# Minibinder substitutions against ribosomal protein uL11m

The target is large ribosomal subunit protein uL11m from Sar.

Target sequence: MSVKGVVRLRVLAGKAAPSPAIGQALGPLGVNMMEFCKSFNDRTSQFTPGIPIPVQLTAMNDRTFTYATKTPPTTWFLKKAAQVSAGSELAGQKEVGSVTLRHVYEIAKVKQQDELLDYIELESLCKSIIGTARSMGLKVVDK

Starting binder sequence: ESFESRVVERFGKREWDKYPDDDDYIVVFYVEDGKAKVRVIFEEPNPENEELKEKVKEELEEFEEEMKNQ

Structure prediction before any mutation:
Amino acid sequence: MSVKGVVRLRVLAGKAAPSPAIGQALGPLGVNMMEFCKSFNDRTSQFTPGIPIPVQLTAMNDRTFTYATKTPPTTWFLKKAAQVSAGSELAGQKEVGSVTLRHVYEIAKVKQQDELLDYIELESLCKSIIGTARSMGLKVVDK
Amino acid sequence: ESFESRVVERFGKREWDKYPDDDDYIVVFYVEDGKAKVRVIFEEPNPENEELKEKVKEELEEFEEEMKNQ
Repeated sequence: MSVKGVVRLRVLAGKAAPSPAIGQALGPLGVNMMEFCKSFNDRTSQFTPGIPIPVQLTAMNDRTFTYATKTPPTTWFLKKAAQVSAGSELAGQKEVGSVTLRHVYEIAKVKQQDELLDYIELESLCKSIIGTARSMGLKVVDK
Repeated sequence: ESFESRVVERFGKREWDKYPDDDDYIVVFYVEDGKAKVRVIFEEPNPENEELKEKVKEELEEFEEEMKNQ
């Protein structure tokens, strides 16, 4: 069996539904959009609805597919943490906002569950997350 | 397993640090007419869509050449 295509998309937990964009992505590959949506919603039923879940779907030439879900994006976690620390007006802007090293540590623990990240030392993940926070314009504070 | 199918599978799983990963877009890597190709699908059109499309196409072409030279 050969890979017909690979799809990278982000779907809200528990809220997968047929859409023009998903249809344009999956239809040409022969993937049943409804089957994917039902499977995804069942698999993500344990999460708070609306949390963005990165998905990597692999479509095969025999019209079958598999997919893997990842933990929510690091930027999503950092925006949520910054809102708790500085209020919503500062979230997502290049102005001063902050996250703590404790927030970074907790995010790293969650991200370590990803298949592609589970071999990486926790300290190294924290450094990567700090770099992402600084790219977003967030200040990392020692508290 | 064809060469192009392996290119699509491997390239589609690369980490995309320099692309937005929390935007509402879908990237499809696929094989058509024996060639590896990419589509980028946005819910809303915007000027960054075309720049992103071109960057992803260039990355795929470079990656395909790297795999040929292995």

Every structure and effect described here is predicted, and none has been measured.

## Trial 1

Substituting E1I and R14M in the starting binder, our initial reference, is predicted to impair binding greatly. The terminal E1 lies against target S2, and R14 in the first helix grazes target R8; neither hydrophobic replacement holds a contact. The helix also loses its contacts with target V3 and G5, which may be the greater cost.

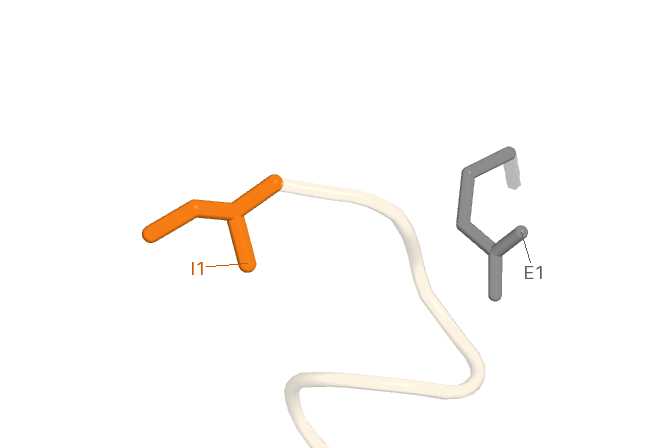
E1I, with the old binder overlaid on the new pose, the old side chain gray and the new orange; target residues, blue elsewhere, are too distant to draw. Throughout, dashed lines are the polar contacts of just the one model drawn; the text counts only contacts that most of the models share.

## Trial 2

The helix substitutions K13R and R14Y have a negative predicted effect. Y14 still skims target R8, but position 13 moves from target Q56 toward L116 and Y119. The binder shifts, and a new contact between its E43 and target A21 apparently cannot offset losing target V3 and G5.

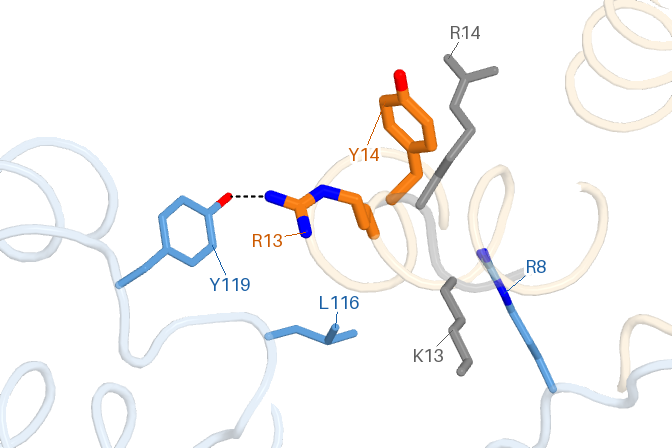
K13R and R14Y near target R8, L116 and Y119, with the old binder overlaid on the new pose.

## Trial 3

Together, E9P, V27F, R39M and I41F are predicted to impair binding severely, and no reliable complex emerges. Proline may disrupt the helix where E9 meets target V3. The phenylalanines could crowd two strand sites: V27 pairs with target R8, and I41 rests on target A21, Q24 and A25.

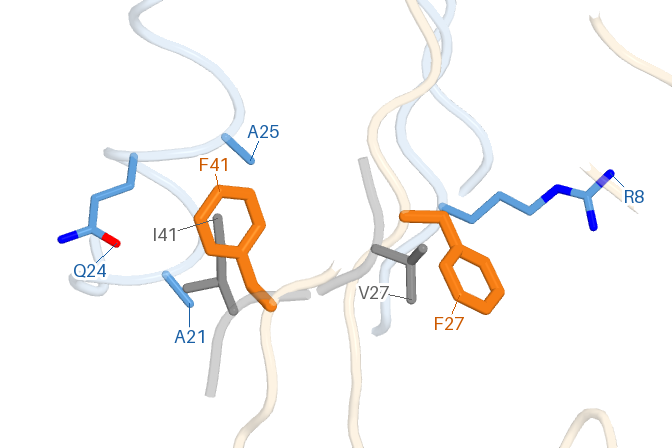
I41F and V27F with target R8, A21, Q24 and A25.

## Trial 4

For the loop substitutions D22V and D24S, the predicted effect is strongly negative. In the reference, D24 forms a salt bridge with target R10, while D22 brushes target R10 and K79. Removing negative charge beside these basic residues plausibly explains why the variant cannot be placed with confidence.

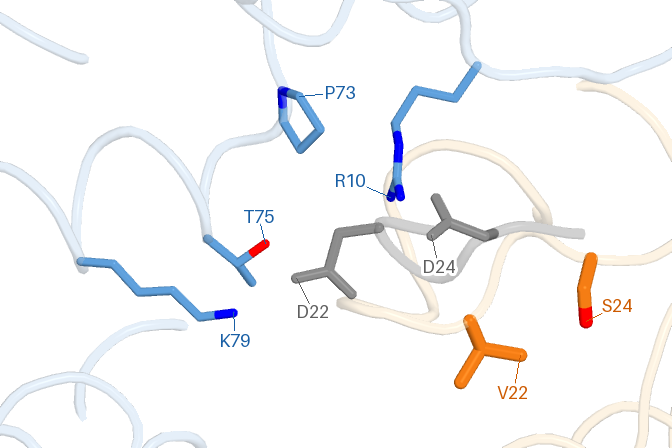
D22V and D24S, overlaid on the earlier pose, near target R10, P73, T75 and K79.

## Trial 5

Combining E9K, K13Q, D24K and R39L is predicted to impair binding sharply, leaving the pose uncertain. D24K puts a positive charge where target R10 had an acidic partner. On the second strand, leucine cannot reproduce R39's hydrogen bond to the target Q24 backbone. Either change could contribute, as could the two in the helix.

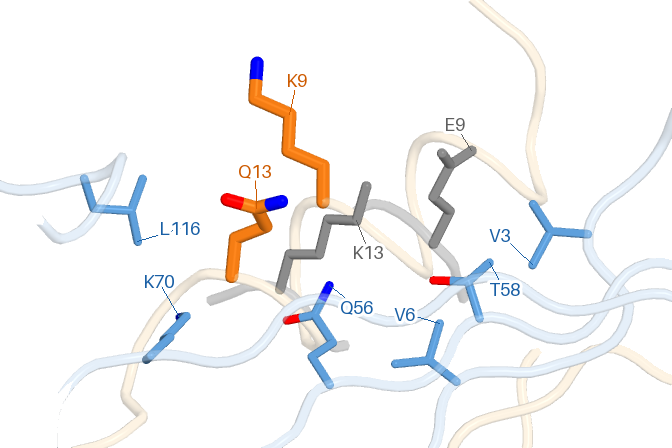
K13Q and E9K with target V3, V6, Q56, T58, K70 and L116.

## Trial 6

K13L, D24N, F29Y and R39W give a large negative predicted effect, with no dependable pose. Asparagine keeps D24's shape but lacks the charge for a salt bridge to target R10, and tryptophan puts a rigid ring near target Q24. Their effects cannot be separated from those of K13L and F29Y.

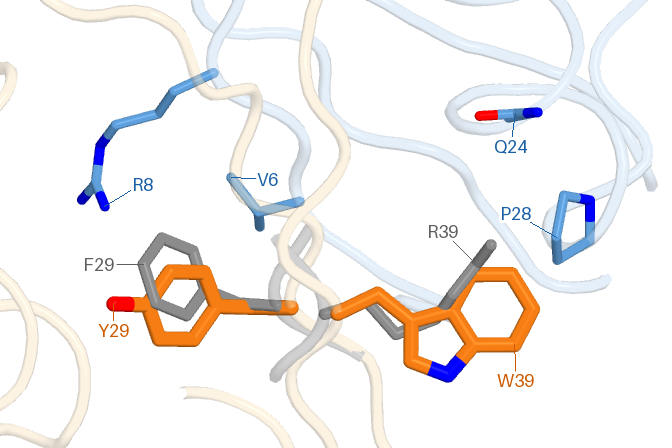
F29Y and R39W with target V6, R8, Q24 and P28.

## Trial 7

With R14S, D21E, Y30L and E43Q, binding is predicted to be greatly impaired. Loop residue D21 makes a backbone hydrogen bond with target R10, and a longer side chain might disturb that arrangement. The other three touch the target only lightly, so the contacts do little to explain the loss of a defined pose.

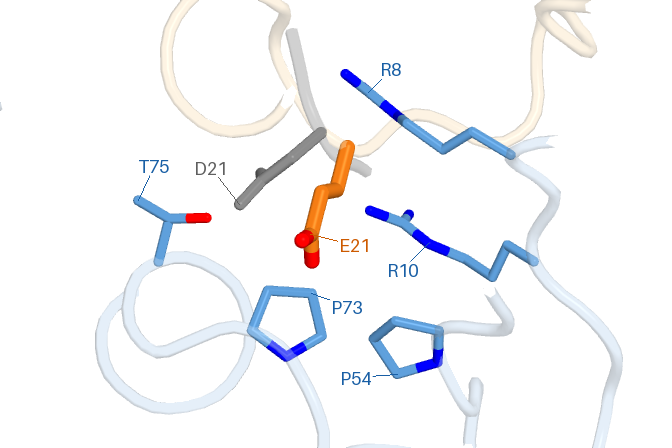
D21E among target R8, R10, P54, P73 and T75.

## Trial 8

The predicted effect of V31Q with R39Y is strongly negative, and the docking is unresolved. V31 pairs backbone to backbone with target K4. Glutamine could keep that bond but favors strand geometry less than valine, while tyrosine may miss the target Q24 backbone that the flexible R39 reaches.

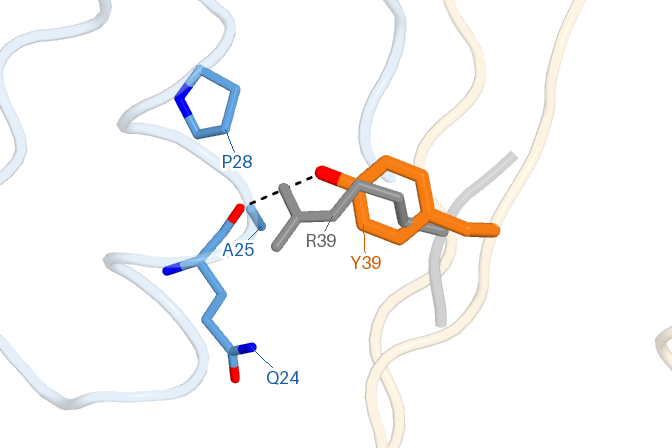
R39Y beside target Q24, A25 and P28.

## Trial 9

V28W and R39N are predicted to impair binding heavily, yielding no trustworthy pose. V28, on the first strand, fits against target V7 and A25, where tryptophan is probably too large. Asparagine may also be too short to replace R39's bond to target Q24.

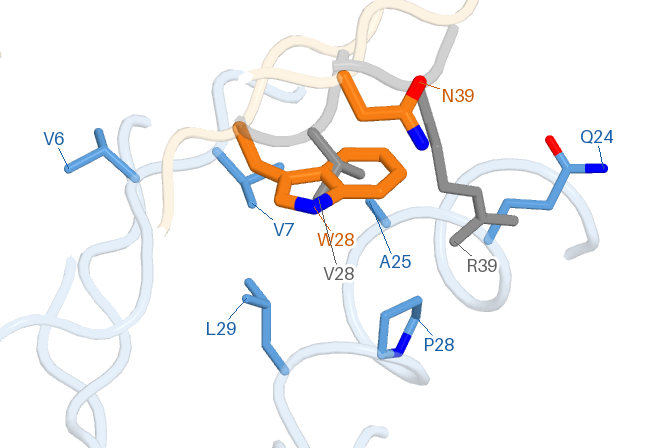
V28W and R39N with target V7, Q24, A25, P28 and L29.

## Trial 10

E1D and D21H are predicted to improve binding, and this variant becomes the reference. The shorter D1 only grazes target S2, and H21 gives up the backbone hydrogen bond to target R10 without finding a steady partner. Both positions lose contact, so the gain has no evident explanation there.

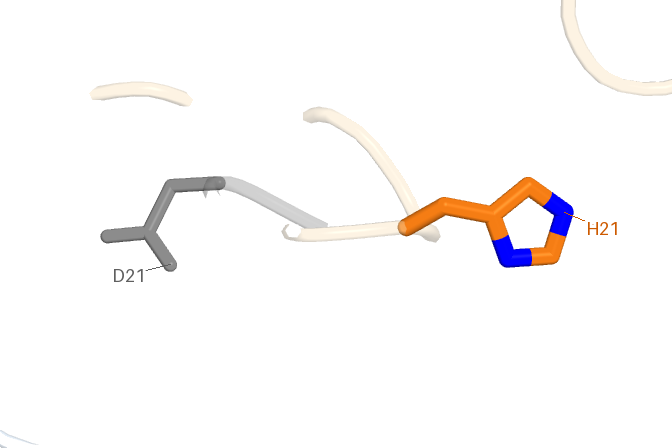
D21H, with the old binder overlaid on the new pose and no target residue near enough to draw.

## Trial 11

Adding E9L and I26V has a strongly negative predicted effect, and the binder finds no settled position. At the start, E9 contacts target V3, and strand residue I26 reaches target L9, A21, I22 and A25. Valine, one carbon smaller, may underfill that hydrophobic patch, although E9L could share the blame.

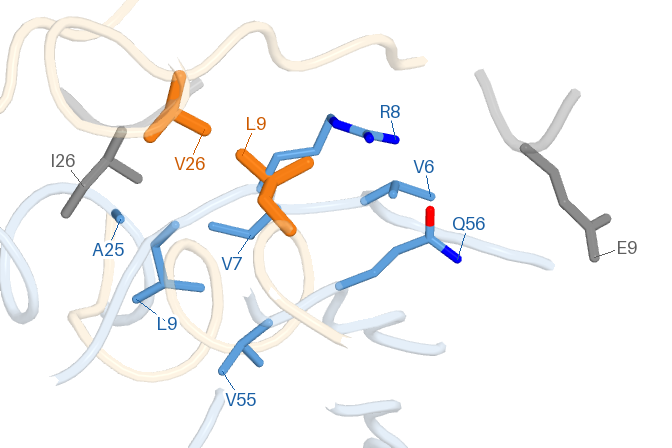
I26V and E9L, overlaid on the earlier pose, with target V6, V7, R8, L9 and A25.

## Trial 12

V8A, R14H, D17S and I41V are predicted to impair binding markedly, with no credible complex. In the reference, V8 lies on target G5 and I41 on target A21, Q24 and A25, so trimming both probably loosens the fit. R14's backbone hydrogen bond with target R8 may also suffer; D17 has no stable contact to lose.

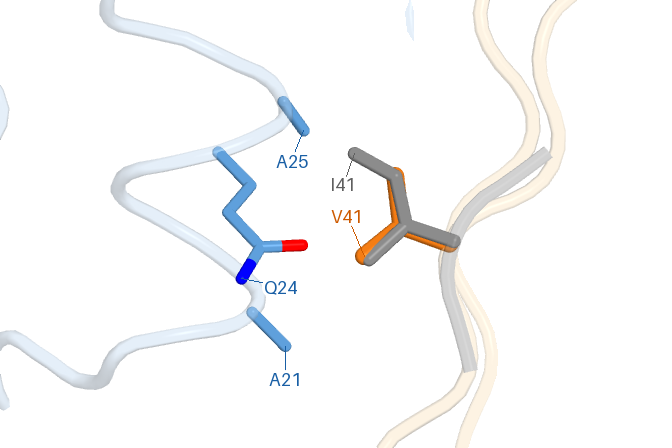
I41V facing target A21, Q24 and A25.

## Trial 13

For K13R, E15M, V27A and F29Y, the predicted effect is positive, and all four enter the reference. A27 and Y29 preserve strand pairing with target R8 and V6, and Y29 adds packing against V6. In the helix, R13 loosens its position's contact with target Q56 and T58, M15 leaves target L116, and backbone bonds from G12 and R14 to target R8 disappear.

Meanwhile, binder W16 gains contacts with target Q56, A68 and T69. Better seating of this large ring may outweigh the losses, but no single substitution can be credited.

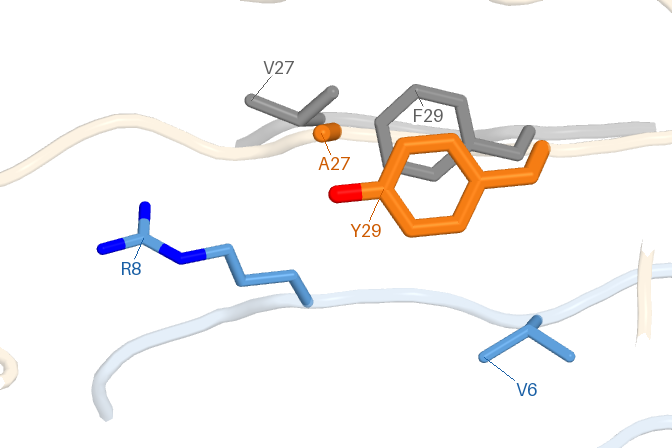
F29Y and V27A beside target V6 and R8.

## Trial 14

D17N and V28I leave predicted binding essentially unchanged, so the reference stays. Helix residue N17 meets target L116 as aspartate does, and I28 keeps valine's contacts with target V7 and A25. The site appears to tolerate an extra carbon.

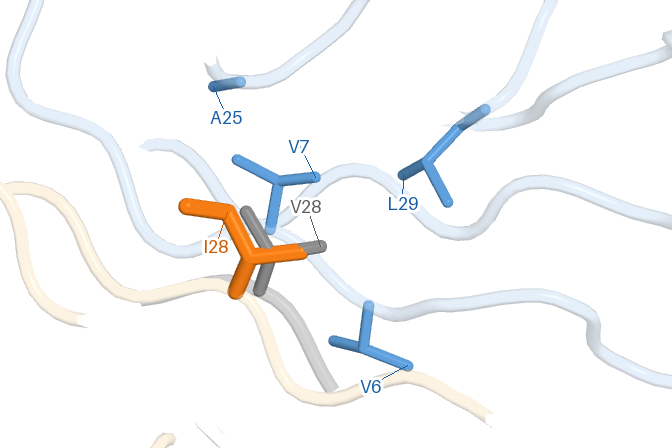
V28I with target V6, V7, A25 and L29.

## Trial 15

Pairing Y25R with I26V is predicted to impair binding severely, and the pose becomes unreliable. Y25, just before the first strand, lies against target R8, which an arginine might repel. I26 covers target L9 and A21. A second setback involving V26 suggests that size matters here, though neither trial isolates it.

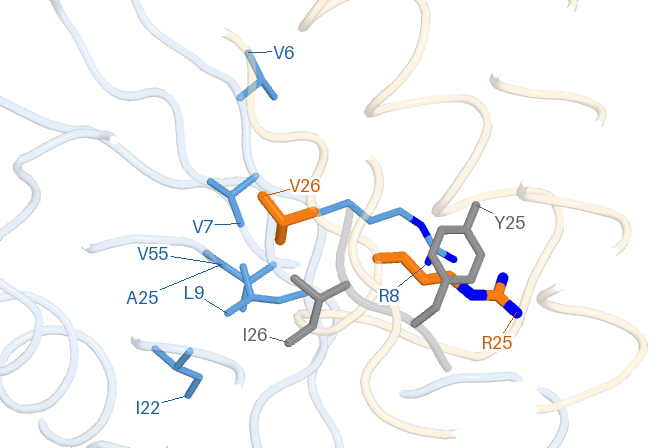
I26V and Y25R, overlaid on the earlier pose, with target V7, R8, L9, I22 and A25.

## Trial 16

D17N with the reversion H21D is predicted to improve binding, and both are carried forward. In the outgoing reference, H21 contacts target P54 and K70 and makes a backbone hydrogen bond with target R10. Aspartate keeps that bond and forms salt bridges with target R8 and R10. N17 eases away from target L116, while binder Y19 gains target T74 and L125.

Since D17N was part of a neutral pair in trial 14, charge pairing at position 21 is the likelier cause. The contrast with trial 10 suggests that its value depends on the surrounding sequence.

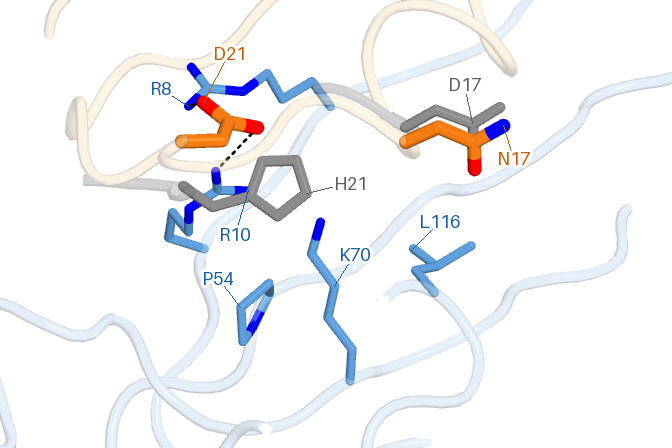
H21D and D17N with target R8, R10, P54, K70 and L116.

## Trial 17

The loop substitutions Y19W and P20Y have a large negative predicted effect, with no convincing pose. Y19 hydrogen-bonds to target T74 and nestles against target L117 and L125; tryptophan is bulkier and lacks the hydroxyl. P20 only skims target S128 and T132, but its rigidity may hold the loop in shape.

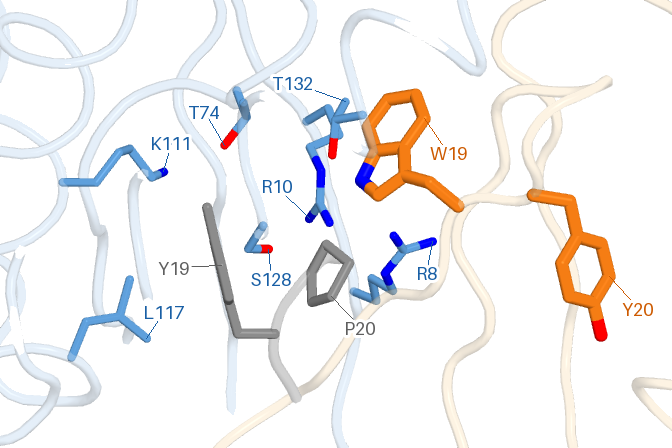
Y19W and P20Y, overlaid on the earlier pose, with target T74, K111, L117, S128 and T132.

## The final design

The best design is the reference from trial 16, carrying E1D, K13R, E15M, D17N, V27A and F29Y. Its interface is modelled with confidence, and its predicted binding is far better than that of the starting binder.

Final sequence: DSFESRVVERFGRRMWNKYPDDDDYIAVYYVEDGKAKVRVIFEEPNPENEELKEKVKEELEEFEEEMKNQ

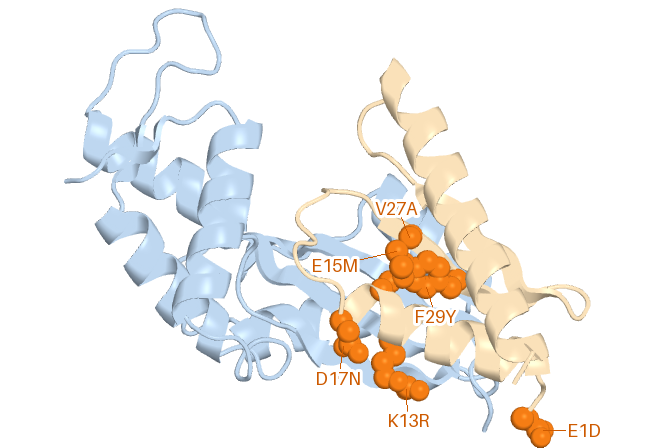
The final complex, with the target pale blue, the binder pale orange and side chains that differ from the start as orange spheres.

## What this target wants from a binder

The predictions favor a binder strand whose positions 27, 29 and 31 pair with the backbone of target R8, V6 and K4; alanine, tyrosine and valine serve there. Beside it, they favor medium-sized branched hydrophobic residues against the target surface around V7, L9, A21 and A25: isoleucine at binder positions 26 and 41, and valine or isoleucine at 28. Binder R39 adds a hydrogen bond to target Q24, while S5, V8 and E9 hold the helix against target V3, G5 and V6.

Elsewhere, the favored chemistry is aromatic and acidic. Binder W16 spreads across target P54 to Q56 and A68 to K70, Y19 reaches target T74, L117 and L125, and Y25 lies against target R8. The binder's acidic loop complements target R8 and R10, with D21 making the final salt bridges.

Because substitutions always come in groups, the cautions are inferences. The predictions argue against stripping the loop of its acids at 22 and 24, replacing E9, R14 or R39, shortening I26 or I41, and placing large aromatics at 27, 28 or 41.